# Reading a minibinder's interface with a mycobacterial histidine kinase

A lone tyrosine supplied the only aromatic ring in a site rich in leucines and valines and fringed with charged side chains. The site belonged to a histidine kinase from Mycobacteriaceae, and the binder was a 64-residue minibinder with three helices. All structures and binding outcomes here were predicted by computation, and none was measured.

Target sequence: MDTLRRLPALRVLEQLPVPVVAVTEEGTVLYSNEAMAEMLGLTRERLQAMNFRDVFETPLQSKSAVAGLQRHANTLVELSHADGPVIRAVMSRSALQRADDDIALVTFHDLTEQLWAQG

Starting binder: SPMLDILKRLGPSGAARAVVFLYREPGTKTDPHEFARRRAEELKAKFTPEEVREFIERADELLQ

At the start, binder helix 1 lay against that tyrosine, Tyr31, and the target's Leu10, Leu13, Leu30, Leu96 and Ile103. Helix 2 covered target strand residues Val20, Leu105 and Thr107 and reached the loop bearing Arg98 and Asp101. Helix 3 met target Ala9 and Leu10.

Every mutation was made in the binder. Each mutant was built on the template, meaning the best design up to that point, and compared with it.

## The target's strands and their border

With serine in place of Ile6, tyrosine in place of Phe21 and tyrosine in place of Glu42, the binder was predicted to underperform the template. Ile6 had rested on target Leu30 and Tyr31, and Phe21 on target Ala95, Leu105 and Thr107. Glu42 had hydrogen-bonded to the target backbone at Ala9 and Leu10. All three helices changed at once and the mutant could not be placed reliably, so no single mutation could be blamed.

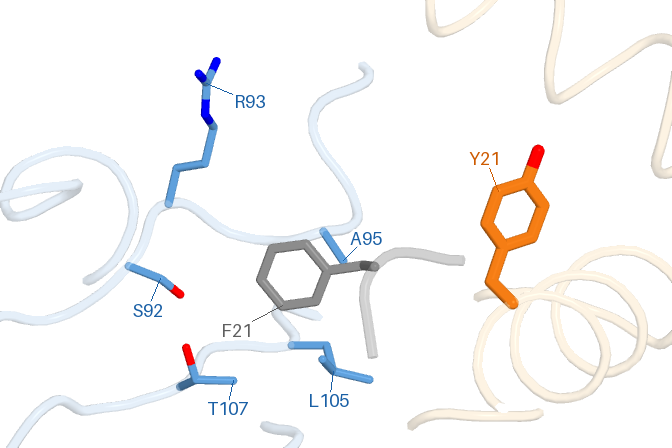
Tyrosine in place of Phe21, laid onto the earlier design's pose, with the old side chain gray, the new one orange and target Ser92, Arg93, Ala95, Leu105 and Thr107 blue. In every panel, a dashed line is a polar contact in that particular model; the text goes by what most predictions agree on, which may be fewer bonds.

Following the introduction of leucine in place of Thr28, the modelled complex was less stable. This loop threonine had made no consistent contact with the target, and the mutant's position was uncertain, so the contacts did not explain the loss.

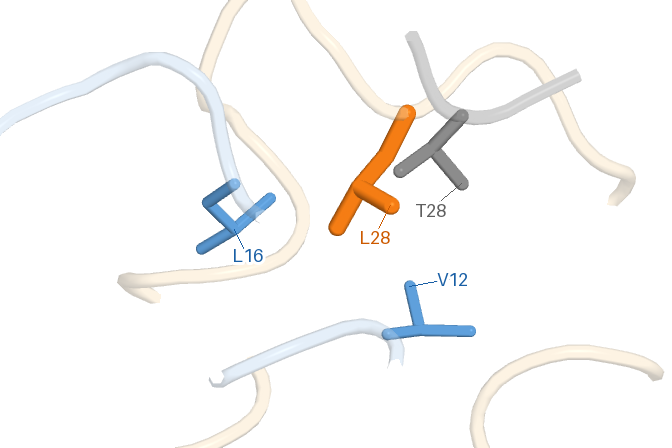
Leucine in place of Thr28, with target Val12 and Leu16.

The mutant with glutamine in place of Ile6, tyrosine in place of Phe21 and aspartate in place of Glu25 seemed, as modelled, a weaker binder. No dependable arrangement emerged. Glutamine made a hydrophobic contact position polar, tyrosine added a hydroxyl to a packed ring, and aspartate shortened the side chain that had reached target Thr107. Any of these might have contributed.

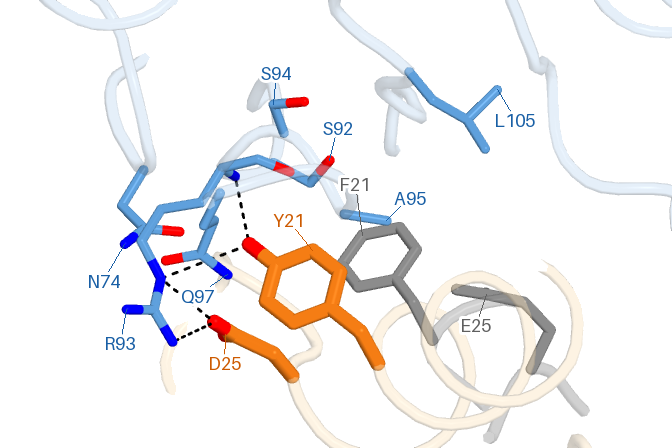
Tyrosine in place of Phe21 and aspartate in place of Glu25, with target residues including Ser92, Arg93, Ala95 and Leu105.

With glycine in place of Pro26, predicted affinity went up, and this mutant became the template. Both residues, at the end of helix 2, only grazed target Leu16. Elsewhere, binder Phe21 lost its contact with target Leu105, while binder Arg39 lost its packing and Glu42 its hydrogen bond at target Ala9. These losses did not account for a gain, though removing proline's rigid ring may have eased the turn out of the helix.

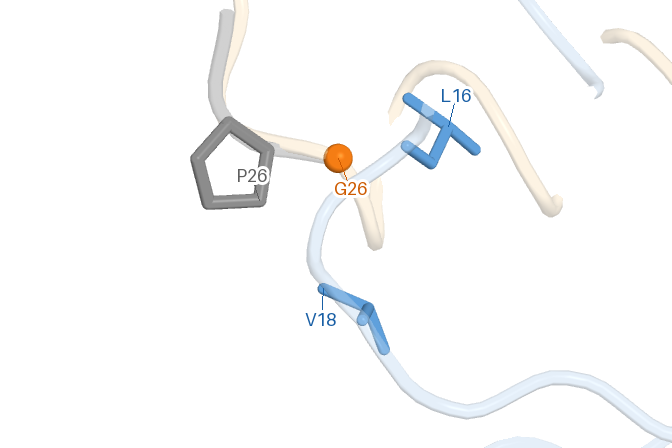
Glycine in place of Pro26, with target Leu16 and Val18.

## The contact faces of binder helices 1 and 2

Per the model, phenylalanine in place of Leu7 probably impaired recognition of the target. The leucine, in helix 1, had lain against target Leu10. The ring met target Leu13 instead, and binder Met3 lost touch with both leucines, suggesting that the extra bulk disturbed a neighbour's fit.

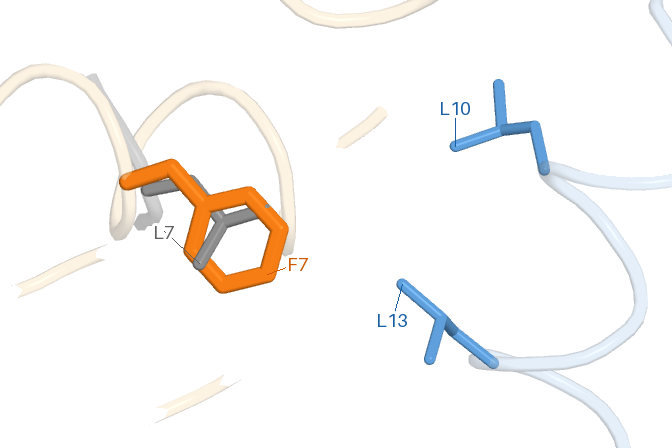
Phenylalanine in place of binder Leu7, with target Leu10 and Leu13.

With histidine in place of Phe21, the modelled binder appeared to fall far short of the template. Phe21 had sat against target Ala95 and Thr107, whereas the mutant had no trustworthy placement. Histidine is smaller and more polar, so this patch probably needed a hydrophobic ring.

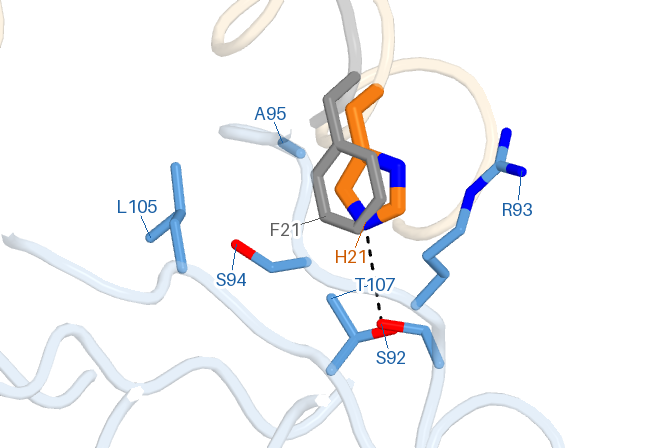
Histidine in place of Phe21, with target residues including Ala95, Leu105 and Thr107.

Following a mutation that put serine in place of Ile6, this time alone, the predicted complex was far less stable. The binder could no longer be positioned with confidence. A small hydroxyl-bearing side chain presumably could not cover target Leu30 and Tyr31 and shield them from water as isoleucine had.

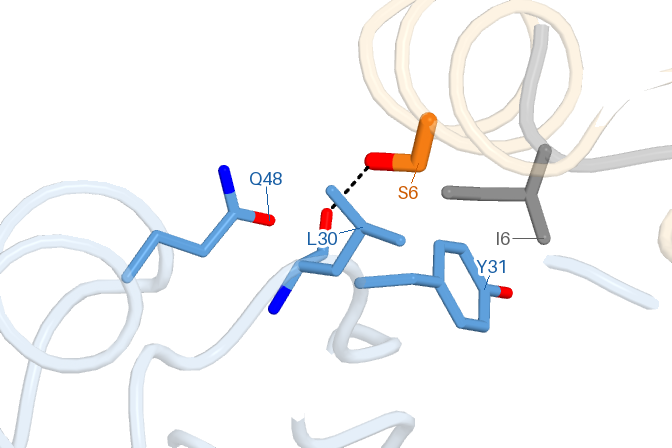
Serine in place of Ile6, with target Leu30, Tyr31 and Gln48.

Modelled with the target, the mutant carrying histidine in place of Arg17 seemed a much weaker binder. From helix 2, the arginine had lain along target Leu96 and Arg98 and formed a salt bridge with Asp101, despite Arg98's like charge. The mutant's orientation was unresolved, but histidine, shorter and mostly neutral, probably lacked both the reach and the charge for that bridge.

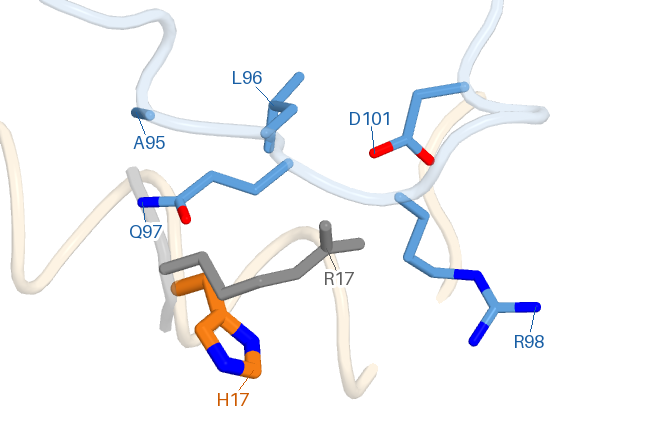
Histidine in place of Arg17, with target residues including Leu96, Arg98 and Asp101.

With proline in place of Leu4, valine in place of Ile6 and tyrosine in place of Leu22, computed affinity dropped sharply. Binder Leu4 had touched target Leu10, Ile6 had covered target Leu30 and Tyr31, and Leu22 had nestled among target Leu13, Val20 and Leu105. No reliable complex emerged. Proline might have distorted helix 1, valine left a gap or tyrosine crowded a hydrophobic patch, but their effects could not be separated.

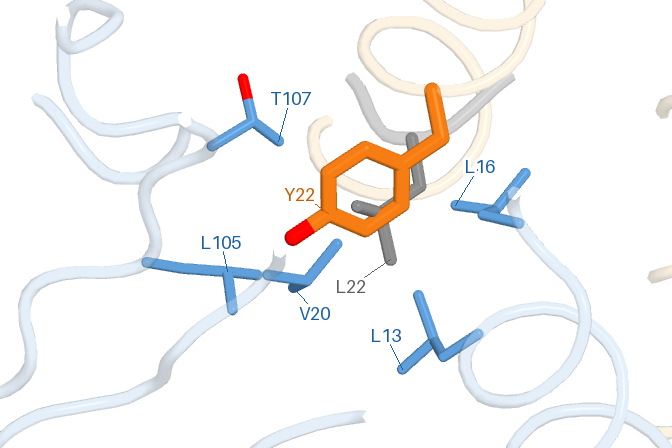
Tyrosine in place of Leu22, with target Leu13, Leu16, Val20, Leu105 and Thr107.

According to the model, valine in place of Leu7 probably impaired recognition severely. Leucine had reached target Leu10, while the mutant found no convincing position. Valine is shorter and, branching close to the backbone, less suited to a helix. Since the larger phenylalanine had also fared worse, leucine's particular size and shape seemed to matter.

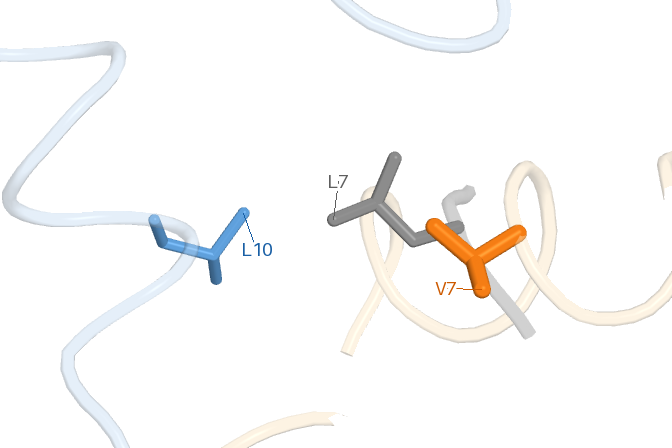
Valine in place of binder Leu7, with target Leu10.

With leucine in place of Ile6, the binder was predicted to outbind the template, and the mutation was carried forward. Leucine kept the contacts with target Leu30 and Tyr31 and added target Ala22. Unlike serine, it preserved the hydrophobic bulk, and branching one carbon farther out apparently fitted these strands better.

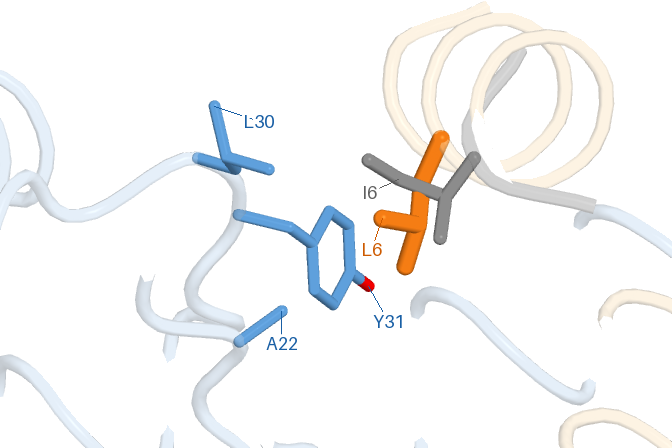
Leucine in place of Ile6, with target Ala22, Leu30 and Tyr31.

## The target helix from Ala9 to Glu14

Following the introduction of valine in place of Arg39, the modelled complex was far more stable, and this mutant became the template. In the preceding template, the helix 3 arginine had leaned on target Ala9 and Leu13 and hydrogen-bonded to Ala9's backbone. Valine met target Leu10 instead. Binder Pro2, Leu4 and Phe35 gained contacts with target Glu14, Leu10 and Ala9, respectively, while Met3 left target Leu10 and Leu22 left target Leu13. A compact nonpolar residue may have let the binder settle around this hydrophobic helix, outweighing the lost hydrogen bond.

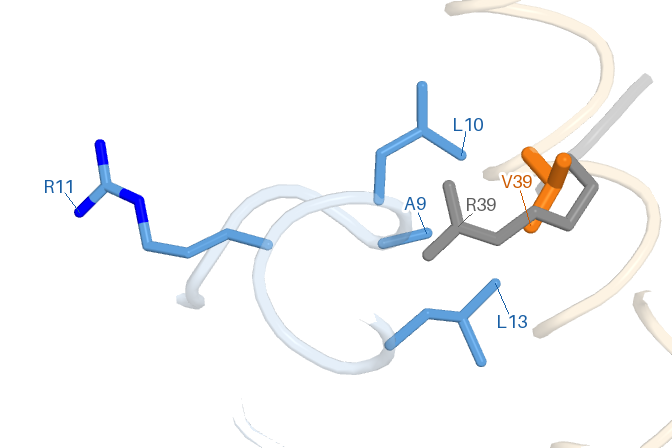
Valine in place of Arg39, with target Ala9, Leu10, Arg11 and Leu13.

The mutant with arginine in place of Met3 seemed a far weaker binder in the modelled complex. Methionine had fitted against target Leu13, Glu14 and Tyr31, its backbone hydrogen-bonded to Glu14. Arginine touched target Leu10 and formed a salt bridge with Glu14, but gave up Leu13, Tyr31 and that hydrogen bond, and approached the positive target Arg11. Among other shifts, binder Pro2 lost target Glu14 and Tyr31. The salt bridge apparently could not repay the lost packing and likely repulsion.

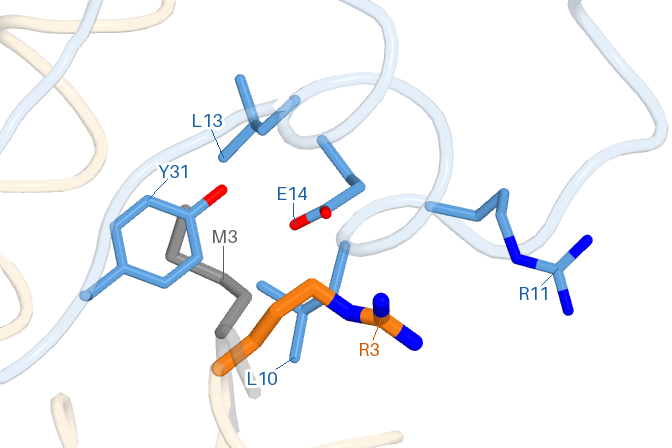
Arginine in place of Met3, with target Leu10, Arg11, Leu13, Glu14 and Tyr31.

## The rim of the interface

With glutamine in place of Thr30, predicted affinity held about steady, and the template stayed. The loop threonine had no lasting target contact, and glutamine only brushed target Leu4, Arg5 and Val12, probably too lightly to matter.

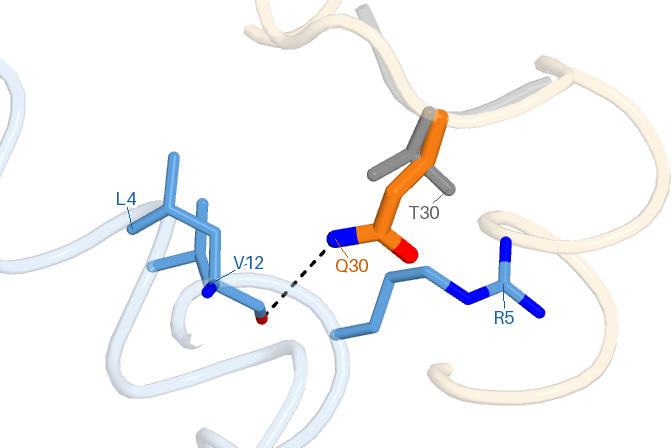
Glutamine in place of Thr30, with target Leu4, Arg5 and Val12.

Per the model, aspartate in place of Ser13 probably left recognition intact, and it was not retained. Both residues, early in helix 2, scarcely reached target Arg98. Opposite charges may offer little when they meet so loosely and water screens them.

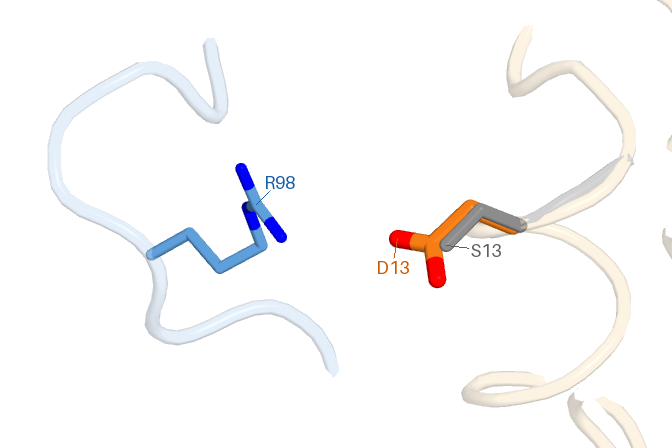
Aspartate in place of Ser13, with target Arg98.

With lysine in place of Glu42, the modelled binder appeared to match the template, which was kept. Glutamate had contacted target Pro8 and Leu10 and hydrogen-bonded to the backbone of Ala9 and Leu10. Lysine retained only the packing against Leu10. Binder Pro2 and Val39 also lost contacts, while Ser1 gained a hydrogen bond to target Glu14. Glutamate's bonds therefore seemed dispensable, or their loss was offset.

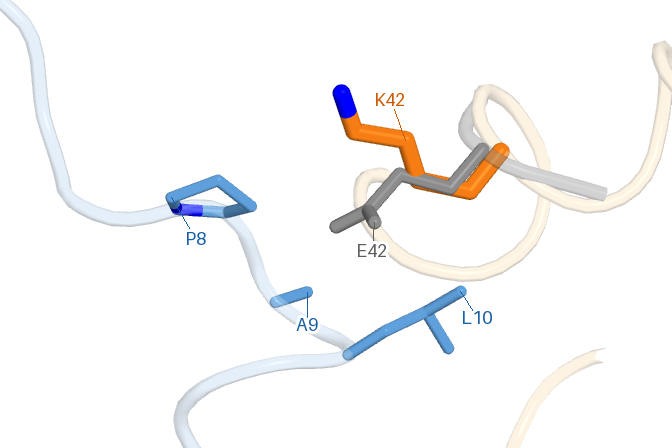
Lysine in place of Glu42, with target Pro8, Ala9 and Leu10.

## From the central strands to the target's N-terminal loop

Following a mutation that put valine in place of Leu22, the computed complex was less stable. Leucine had spanned target Leu16, Val20 and Leu105, whereas valine met Leu13 and Val20. Binder Phe21 picked up target Leu105 and Ser1 bonded to target Glu14, but Met3 lost target Leu13. Valine was probably too short to fill the same space.

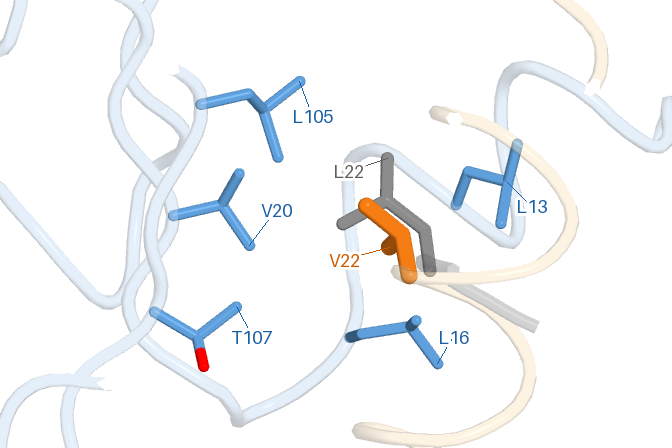
Valine in place of Leu22, with target Leu13, Leu16, Val20, Leu105 and Thr107.

The mutant with tryptophan in place of Met3, glutamate in place of Phe21 and phenylalanine in place of Leu22 seemed, as modelled, a much weaker binder. Tryptophan contacted target Leu10, Leu13, Glu14 and Tyr31, hydrogen-bonding to the tyrosine, and phenylalanine covered target Val20, Leu105 and Thr107. Glutamate kept only target Ala95, and binder Glu25 lost its packing and hydrogen bond with target Thr107. A penalty for polarity at position 21 would agree with the histidine result, but none of the three mutations was tested alone.

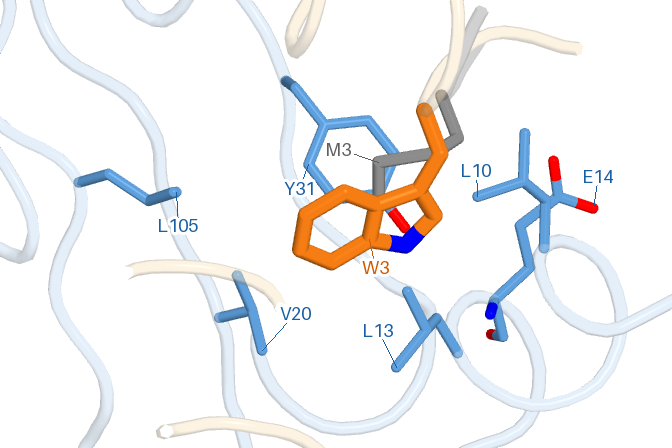
Tryptophan in place of Met3, with target residues including Leu10, Leu13, Glu14 and Tyr31.

With leucine in place of Thr28, glutamine in place of Thr30 and glutamate in place of Arg38, predicted affinity rose, and all three were kept. Neither threonine had held a steady contact, but leucine now rested on target Val12 and glutamine skimmed target Arg6. Binder Arg38 had hydrogen-bonded to the backbone of target Leu7 while sitting near the like charge of Arg6, and glutamate formed a salt bridge with Arg6 instead. Turning repulsion into attraction was a plausible contribution, though never isolated. Leucine alone had hurt an earlier template and glutamine alone had been neutral, but either might have behaved differently here.

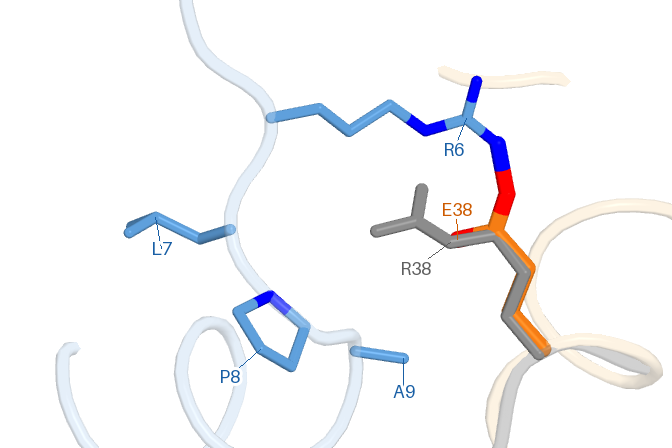
Glutamate in place of Arg38, with target Arg6, Leu7, Pro8 and Ala9.

## The interface as a whole

That triple mutant was the best design overall, with a confidently modelled interface and far better predicted binding than the start. It differed from the starting binder by carrying Leu6, Gly26, Leu28, Gln30, Glu38 and Val39.

Final binder: SPMLDLLKRLGPSGAARAVVFLYREGGLKQDPHEFAREVAEELKAKFTPEEVREFIERADELLQ

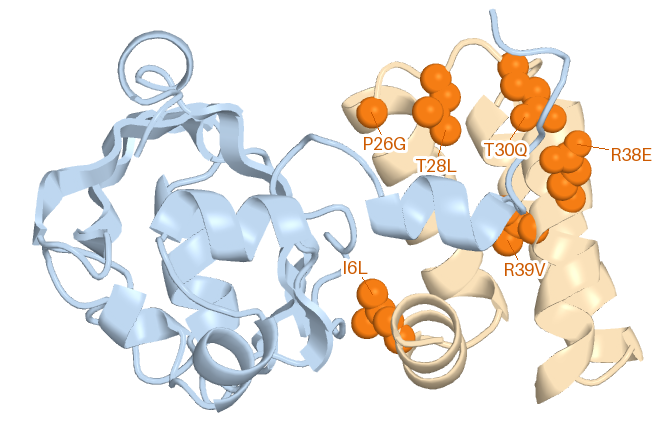
The whole final complex, with the target pale blue, the binder pale orange and side chains that differ from the start as orange spheres.

The predictions favored closely fitted hydrophobic side chains at the centre. On binder helix 1, that meant Met3 against target Leu13 and Tyr31, Leu6 against target Ala22 and Tyr31, and leucine at position 7. On helix 2, it meant Phe21 against target Ala95 and Thr107, and Leu22 among target Leu16, Val20 and Leu105, with glycine preferred to proline at position 26. On helix 3, a compact Val39 against target Leu10 was strongly preferred to arginine.

Toward the edges, the predictions favored binder Arg17 paired with target Asp101. They also favored Glu38 facing target Arg6 and Leu28 on target Val12, though only as tested together with Gln30. Binder positions 13, 30 and 42 each tolerated the polar replacement tried alone.

The changes to avoid, by these predictions, were polar residues at binder positions 6 and 21, arginine at 3, histidine at 17, valine at 7 or 22, and phenylalanine at 7. A new salt bridge was not favored when it came at the expense of hydrophobic packing.